# Reading a nanobody interface on a DUF1934 protein

The surface this nanobody covers is mostly β-strand, with hydrophobic side chains lying among polar and charged ones and a few loops completing the site. It belongs to a DUF1934 domain-containing protein from an Oscillospiraceae bacterium. Every structure and binding outcome here is a computed prediction, not a measurement.

Target sequence: MMKDVIIKIKGTQGIDGEQDEIELTTDGRFGKRGDSYYMTYDESAMLGMDSVKTSIYIKPDNSVILQRTGAVESRLVVESGKRSSCYYNTAQGELIIGIFGETVKTELGLNGGKIHMCYTVDSNLKLISRNTVDITVREV

Starting nanobody: QVQLQESGGGLVQAGGSLRLSCAASGSIFLINPVTWYRQAPGKQREWVATMENPDRIKYASSVEGRFTLSRDNAKNTVYLQMNSLKPEDTAVYYCNLAQGFFNYWGQGTQVTVSS

Folding the sequences together gives this model.
Amino acid sequence: MMKDVIIKIKGTQGIDGEQDEIELTTDGRFGKRGDSYYMTYDESAMLGMDSVKTSIYIKPDNSVILQRTGAVESRLVVESGKRSSCYYNTAQGELIIGIFGETVKTELGLNGGKIHMCYTVDSNLKLISRNTVDITVREV
Amino acid sequence: QVQLQESGGGLVQAGGSLRLSCAASGSIFLINPVTWYRQAPGKQREWVATMENPDRIKYASSVEGRFTLSRDNAKNTVYLQMNSLKPEDTAVYYCNLAQGFFNYWGQGTQVTVSS
């Protein structure tokens, strides 16, 4: 059963000793499929057009997948206690980007809840950023 | 922190050309999606073009064949070359950098195409 929800996302990103912060509050949809939770929202609600859809999937093993489709197609996978890698061939050589899920905590039910994660991004095993993301989902 | 700055807007006659720039700070810009949007007065913001990574570029049908994205990695800058401009292209143009859960926006640059 999909429900209309308010999604709040707060995050910090540390790069080279500097911090960035984000805050997003948006309308969306939330539900459960099998043992996984998922939520969706249109980034065009902030932009005024339905050009990018964002989905967040939360698996029972506390893996979190952020996926964008439409005008932007991208995927971020945060696996609790694990490093995932992507490989790119560039003009400057092979680039390996790693995502390591340091902490993923979820408190979700049919009416929403909370997700907390801390993950790092590295390039060829050199730390680029440390990220903290908190997501709150509440029924409208 | 990652900051974006658009430049290169202005007034141009229909049929003319402009090149917009989106300059970014930060070491991981090379692989993150960079997207151009535009917003005309009284209209919703619309998607123009995306460079998802160095080898994958997509355009809205309204601009395909006229607009070209490119990248200068040494300057950490993405360019939007706009040719054969029409009055309908008049808008504020924004660039966006998508970096996982983090979205960064520039302030926008005005493009005005006169008849």

Numbering runs sequentially along each chain rather than following an antibody scheme. Target residues are labelled as such; all others belong to the binder, whose binding loops are CDR1, CDR2 and CDR3. Each trial modifies the best design so far and is compared with it.

## CDR2 and the middle of CDR3

Trial 1. Which way does affinity move with Glu52Asp?

Result: Upward, in the prediction, and the change is kept. Both acids touch target Glu73 and hydrogen-bond to its backbone despite the like charge. The shorter Asp also packs against target Val72, and Pro33, Thr50 and Pro54 gain contacts, suggesting that CDR2 settles closer.

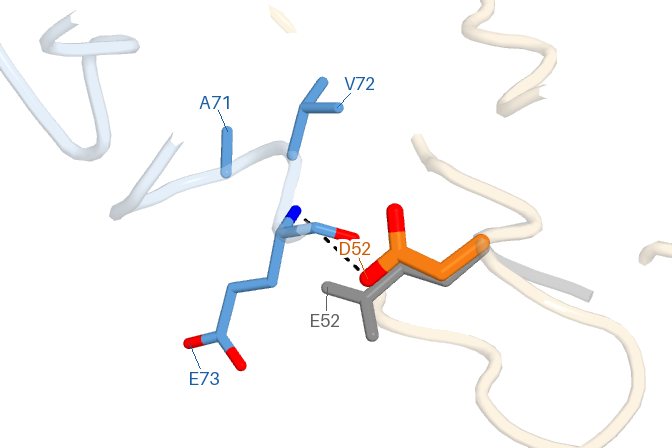
Glu52Asp, with the old side chain gray, the new one orange, and target Ala71, Val72 and Glu73 blue. Dashes in these pictures mark polar contacts in a single prediction; only those that persist from model to model count as bonds in the text.

Trial 2. Would Asp52Phe + Phe102Leu outcompete the best design so far?

Result: No, it is predicted to lose badly. Phe52 still touches target Glu73 but cannot make the hydrogen bond. In CDR3, Leu102 keeps target Gly11 and Ile22 while losing target Thr12, Gln13, Asn131 and Val133. Either loss could be responsible.

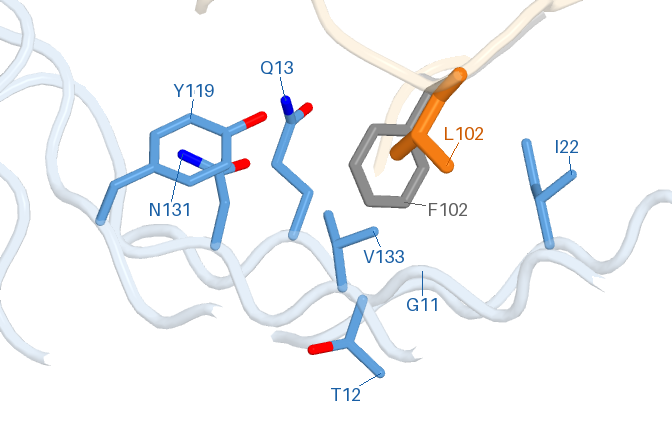
Phe102Leu beside target Gly11, Gln13, Ile22 and Val133.

Trial 3. Does Asn53Phe + Phe101Leu improve complementarity?

Result: No, predicted binding is about unchanged, and the pair is dropped. Phe101 fills a hydrophobic pocket that includes target Ile56, Leu66, Met117 and Val133; Leu reaches only target Ile9 and Leu66. Phe53 adds packing against target Leu95 and Ile97, which may compensate.

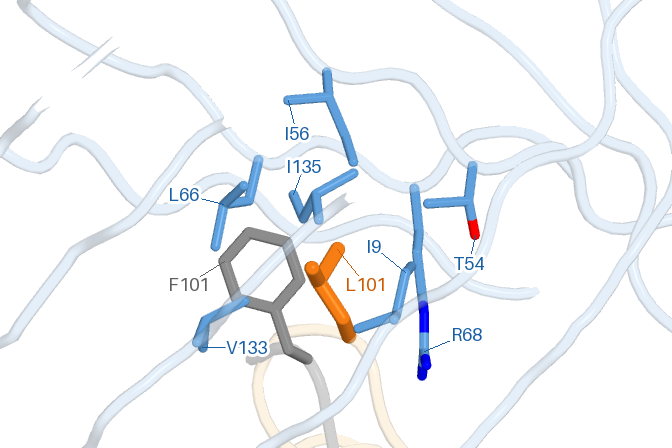
Phe101Leu among target Ile9, Ile56, Leu66 and Val133.

Trial 4. Suppose Leu30Ser + Gln99His were present. Would the nanobody be a poorer binder?

Result: No, a better one by prediction, and both carry forward. Gln99 hydrogen-bonds to target Gln13; His99 does so through its backbone, while its ring rests on target Val121 and bonds to target Ser129. This may outweigh the smaller Ser30 in CDR1 nearly letting go of target Leu95, though neither change is tested alone.

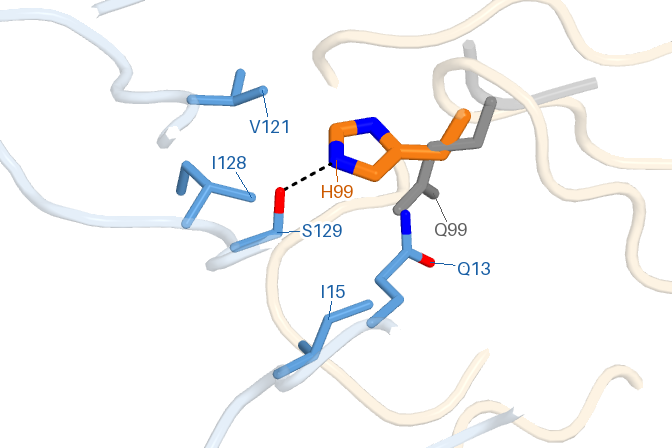
Gln99His near target Gln13, Val121 and Ser129.

Trial 5. Where does Asp52Gly + Phe101Gln + Phe102Tyr take affinity?

Result: Sharply downward, as modelled. Gly52 gives up an already faint contact, and Tyr102 bonds to the backbone of target Thr12 but packs less widely. Gln101 retains only target Leu66. A polar amide in that oily pocket is a likely cost, but the three effects cannot be separated.

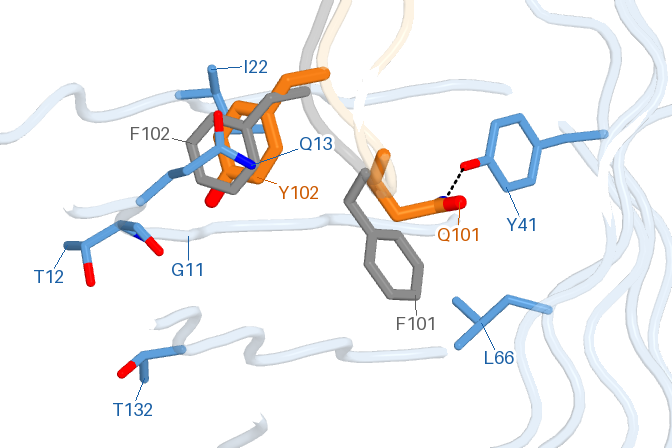
Phe101Gln + Phe102Tyr with target Thr12, Gln13, Ile22 and Leu66.

Trial 6. Would Gly26Lys + Asp52Lys + His99Gln win a competition with the best design so far?

Result: No, it is expected to lose heavily. Lys26 and Lys52 form salt bridges with target Glu18 and Glu73, respectively, but Gln99 loses target Val121 and Ser129, and Ser27 stops bonding to target Asp16. Charge pairs must compete with water, so they may repay little of that loss.

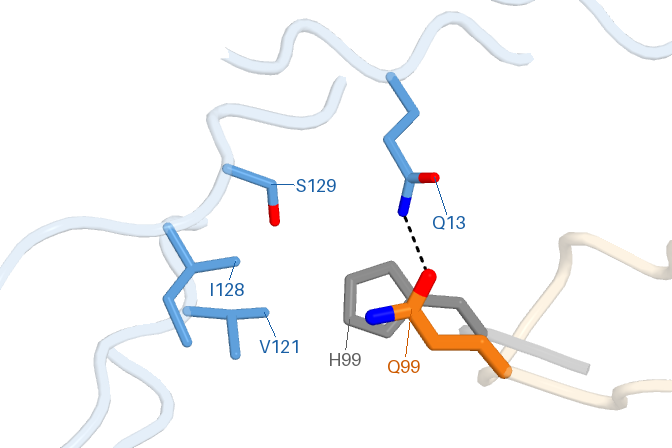
His99Gln near target Gln13, Val121 and Ser129.

## Around target Arg68 and Tyr88

Trial 7. Does Arg56Lys + Ala98Asp + Phe102Trp improve the fit?

Result: No, computed binding is far worse. Lys56 loses the arginine's salt bridge to target Glu73, Asp98 gains one to target Arg68, and Trp102 leaves target Thr12 and Gln13 for target Ile9 and Lys10. The nanobody docks differently, perhaps to accommodate the larger ring or the new charge.

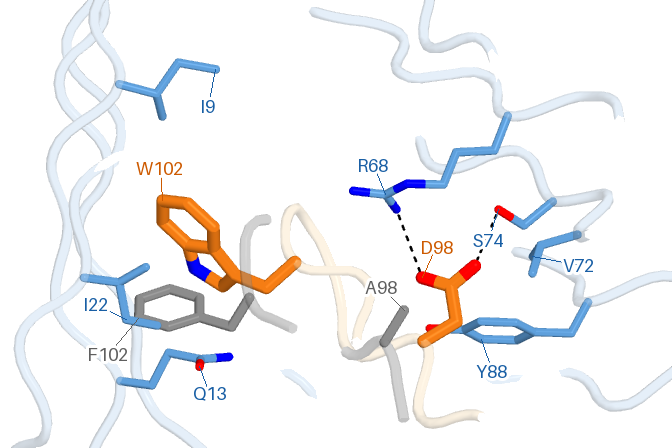
Ala98Asp + Phe102Trp with target Ile9, Ile22, Arg68 and Tyr88.

Trial 8. With Asn103Tyr, would this be a poorer binder?

Result: No, it is predicted to be better, and Tyr103 stays. This CDR3 position keeps its hydrogen bond to target Glu43, adds one to target Arg68, and packs against both, along with target Met46 and Leu47. Tyrosine seems suited because it offers a broad ring with a polar tip.

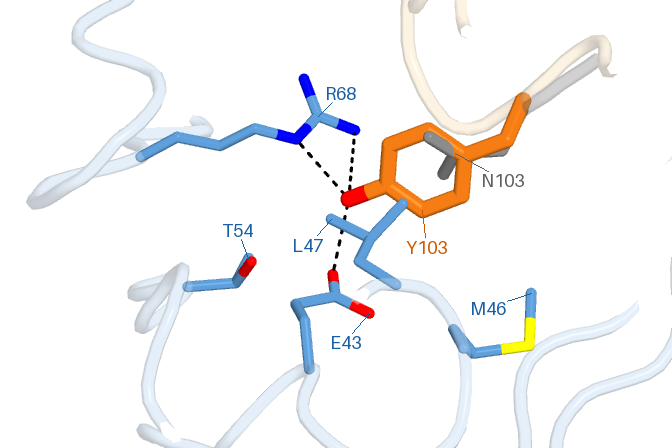
Asn103Tyr among target Glu43, Met46, Leu47 and Arg68.

Trial 9. In which direction does Asn53Ser move affinity?

Result: Neither; predicted affinity stays about level, and Asn53 remains. Asparagine leans on target Tyr88, whereas serine only grazes it, so this CDR2 contact probably contributes little.

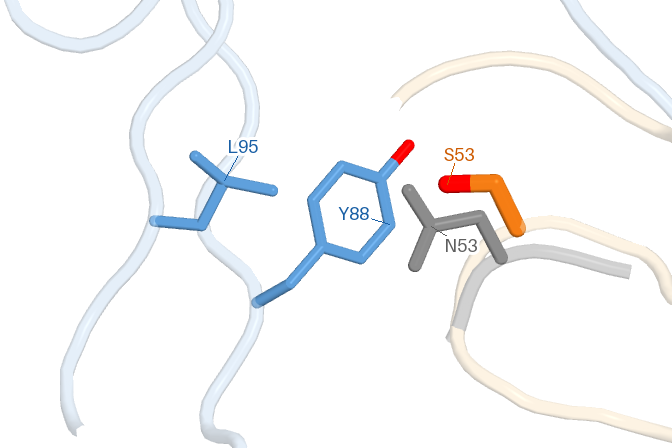
Asn53Ser beside target Tyr88 and Leu95.

Trial 10. Would Asn53Gln + Tyr103Phe + Tyr104Val outcompete the best design so far?

Result: No, the prediction puts it far behind. Gln53 leaves target Tyr88, Phe103 cannot hydrogen-bond to target Glu43 and Arg68, and Val104 loses the bonds to target Gln13 and Asp20. The binder adopts another orientation, possibly because those polar links help position CDR3.

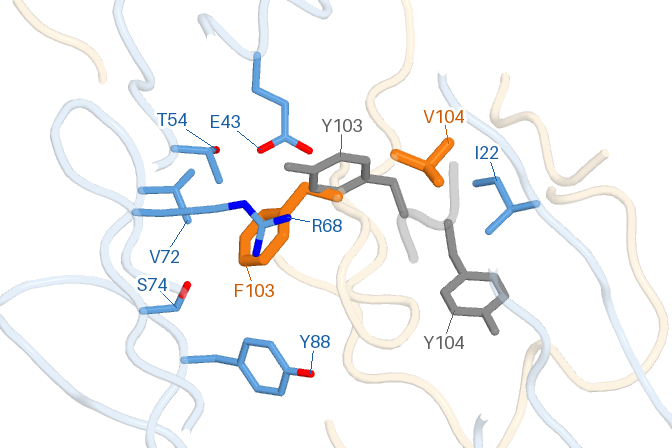
Tyr103Phe + Tyr104Val with target Ile22, Glu43, Arg68 and Tyr88.

Trial 11. Does Ser27Ile + Tyr103Glu make the surfaces more complementary?

Result: No, modelled binding worsens greatly. In a different docking arrangement, Ile27 meets target Ile22, whereas serine only brushes target Ile128. Glu103 pairs with target Arg68 but loses target Glu43, Met46 and Leu47. A salt bridge may be a poor substitute for the ring, though Ile27 could share the blame.

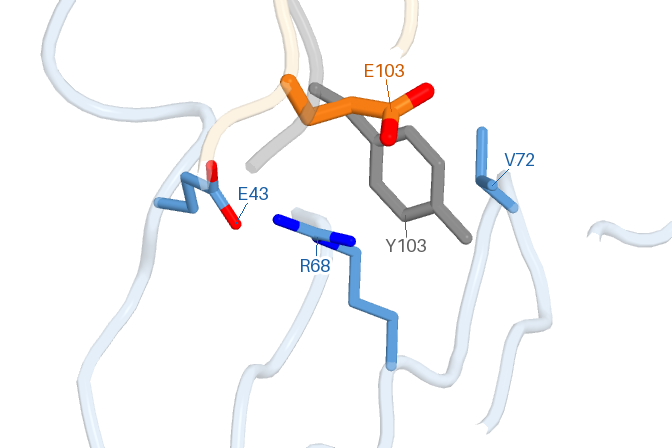
Tyr103Glu, with the earlier binder superimposed, near target Glu43, Arg68 and Val72.

## The hydrophobic pocket and its flanks

Trial 12. Suppose the design carried Phe101His. Would it bind more poorly?

Result: Yes, far more poorly, by prediction. Histidine hydrogen-bonds to target Tyr119 but loses phenylalanine's packing against target Ile56 and Ile135, and the binder shifts. Burying a polar ring probably costs more than the new bond returns.

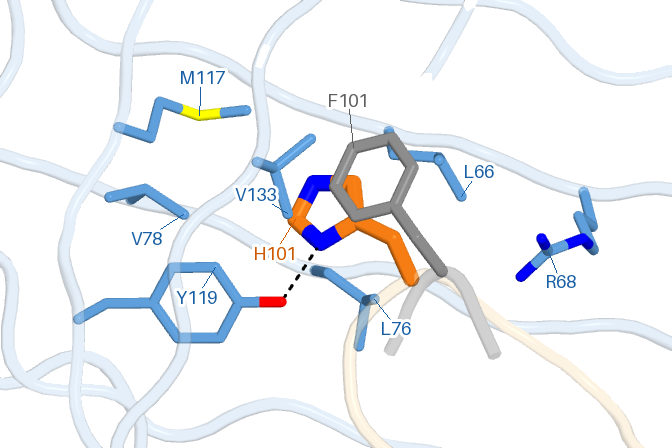
Phe101His among target Leu66, Met117, Tyr119 and Val133.

Trial 13. Which way does Tyr104His push affinity?

Result: Computed affinity stays roughly put, so Tyr104 remains. Histidine keeps the hydrogen bond to target Gln13 and loses contact with target Asp20, which suggests that the latter is dispensable.

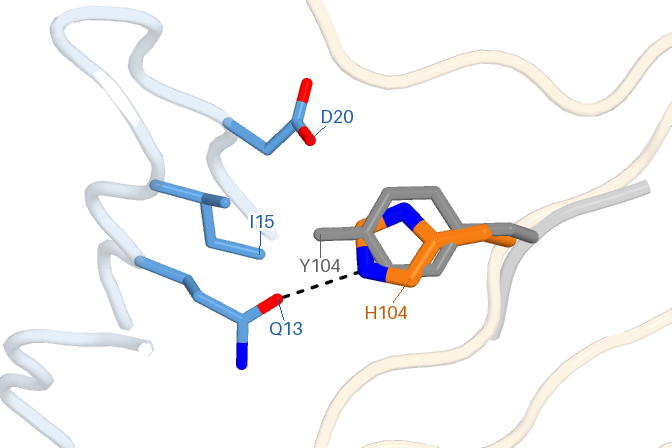
Tyr104His beside target Gln13, Ile15 and Asp20.

Trial 14. Would Ala98Leu beat the best design so far?

Result: Probably not; they are predicted to be evenly matched, and the change is set aside. Alanine scarcely reaches target Arg68, while leucine packs against it and target Val72. There appears to be room here, but filling it brings no clear gain.

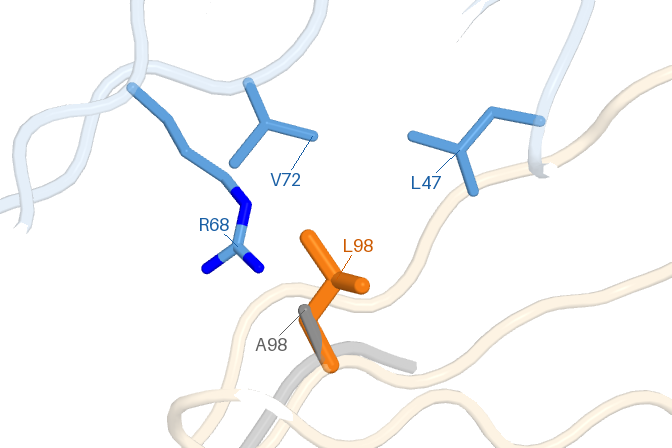
Ala98Leu near target Leu47, Arg68 and Val72.

## The CDR2 edge

Trial 15. Does Lys58Tyr improve complementarity?

Result: No, predicted binding worsens. Lysine bonds to the backbone of target Gly70 and forms a salt bridge with target Glu73. Tyrosine substitutes bonds to the backbone of target Ala71 and Glu73, so the missing positive charge is a plausible cause.

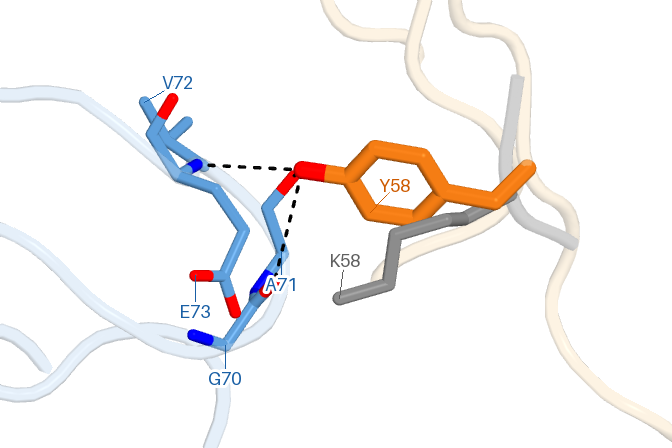
Lys58Tyr beside target Gly70, Ala71 and Glu73.

Trial 16. Suppose Ser30Ile + Pro54Glu + Ala98Leu were present. Would binding be poorer?

Result: No, it is computed to be better, and all three are kept. Ile30, like serine, only skims target Leu95. Glu54 retains proline's contact with target Tyr88 and adds packing and a hydrogen bond to the backbone of target Asn89. Leu98 now reaches target Leu47 as well as Arg68 and Val72. Since Ala98Leu alone is neutral, the gain presumably needs at least one of its partners.

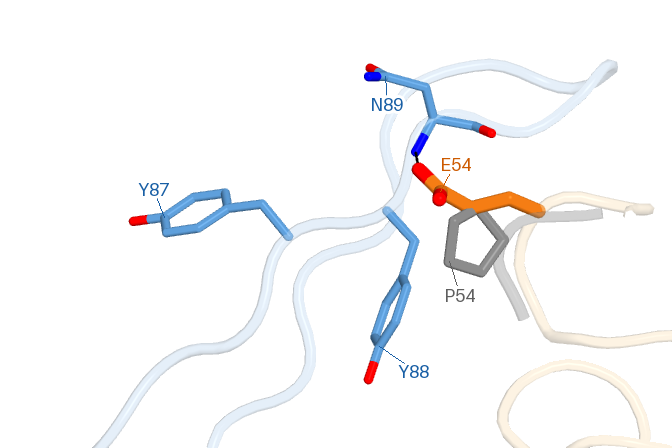
Pro54Glu beside target Tyr87, Tyr88 and Asn89.

## The aromatic stretch of CDR3

Trial 17. Where does affinity go with Tyr103Phe?

Result: Steeply downward, in the prediction. Phenylalanine still touches target Glu43 but cannot hydrogen-bond to it, and it leaves target Ile22, Met46 and Leu47 for target Val52 and Arg68. The binder shifts and framework contacts with that target loop are lost, suggesting that the hydroxyl holds the ring in place.

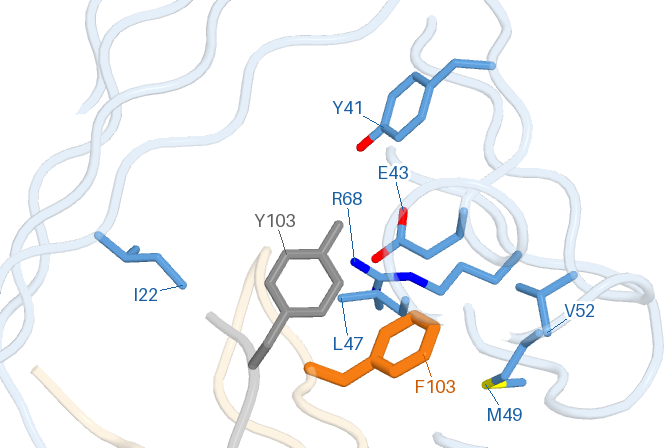
Tyr103Phe among target Glu43, Leu47, Val52 and Arg68.

Trial 18. Would Phe102Tyr + Tyr104Ser outcompete the best design so far?

Result: No, it is expected to lose. Tyr102 keeps most of its packing and adds bonds to the backbone of target Thr12 and Thr132. Ser104, however, loses target Gln13 and Asp20, and His99 parts from target Val121 and Ser129. These losses may outweigh the new bonds, though neither change is isolated.

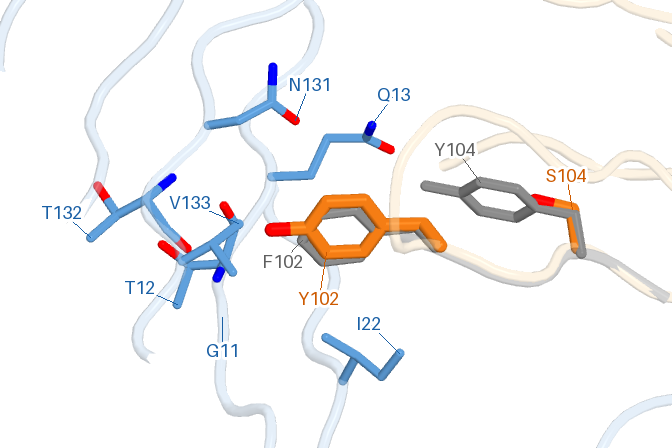
Phe102Tyr + Tyr104Ser with target Thr12, Gln13, Ile22 and Thr132.

## The whole interface

The best design overall carries Leu30Ile + Glu52Asp + Pro54Glu + Ala98Leu + Gln99His + Asn103Tyr. It is predicted to bind far better than the starting nanobody, with a confidently modelled interface.

Final sequence: QVQLQESGGGLVQAGGSLRLSCAASGSIFIINPVTWYRQAPGKQREWVATMDNEDRIKYASSVEGRFTLSRDNAKNTVYLQMNSLKPEDTAVYYCNLLHGFFYYWGQGTQVTVSS

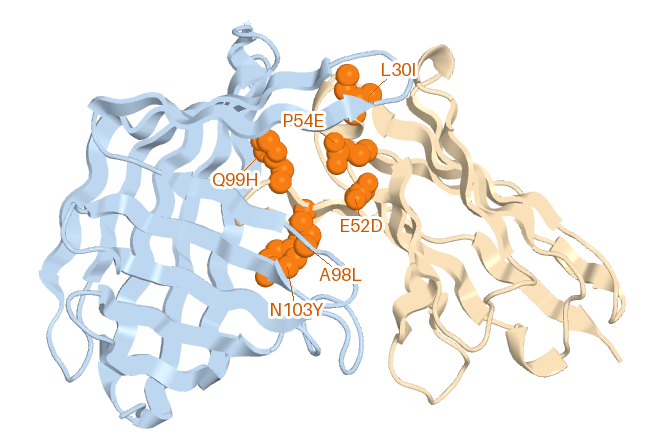
The final complex, with the target pale blue, the binder pale orange, and side chains that differ from the start as orange spheres.

What does this target want from a binder? The predictions favor an aromatic CDR3, most clearly a hydrophobic Phe101 in the pocket and Tyr103 with its hydroxyl on target Glu43. Phe102 against the strands and His99 beside target Val121 and Ser129 also look favorable, although the evidence comes from combined changes. Position 104 accepts Tyr or His, both of which reach target Gln13, and position 98 accepts Ala or Leu.

In CDR2, the predictions favor a short Asp52 and a positive Lys58 near target Glu73, possibly helped by Glu54, while position 53 tolerates serine. They disfavor polar side chains at 101, removing the hydroxyl at 103, and giving up established packing and hydrogen bonds in exchange for new salt bridges.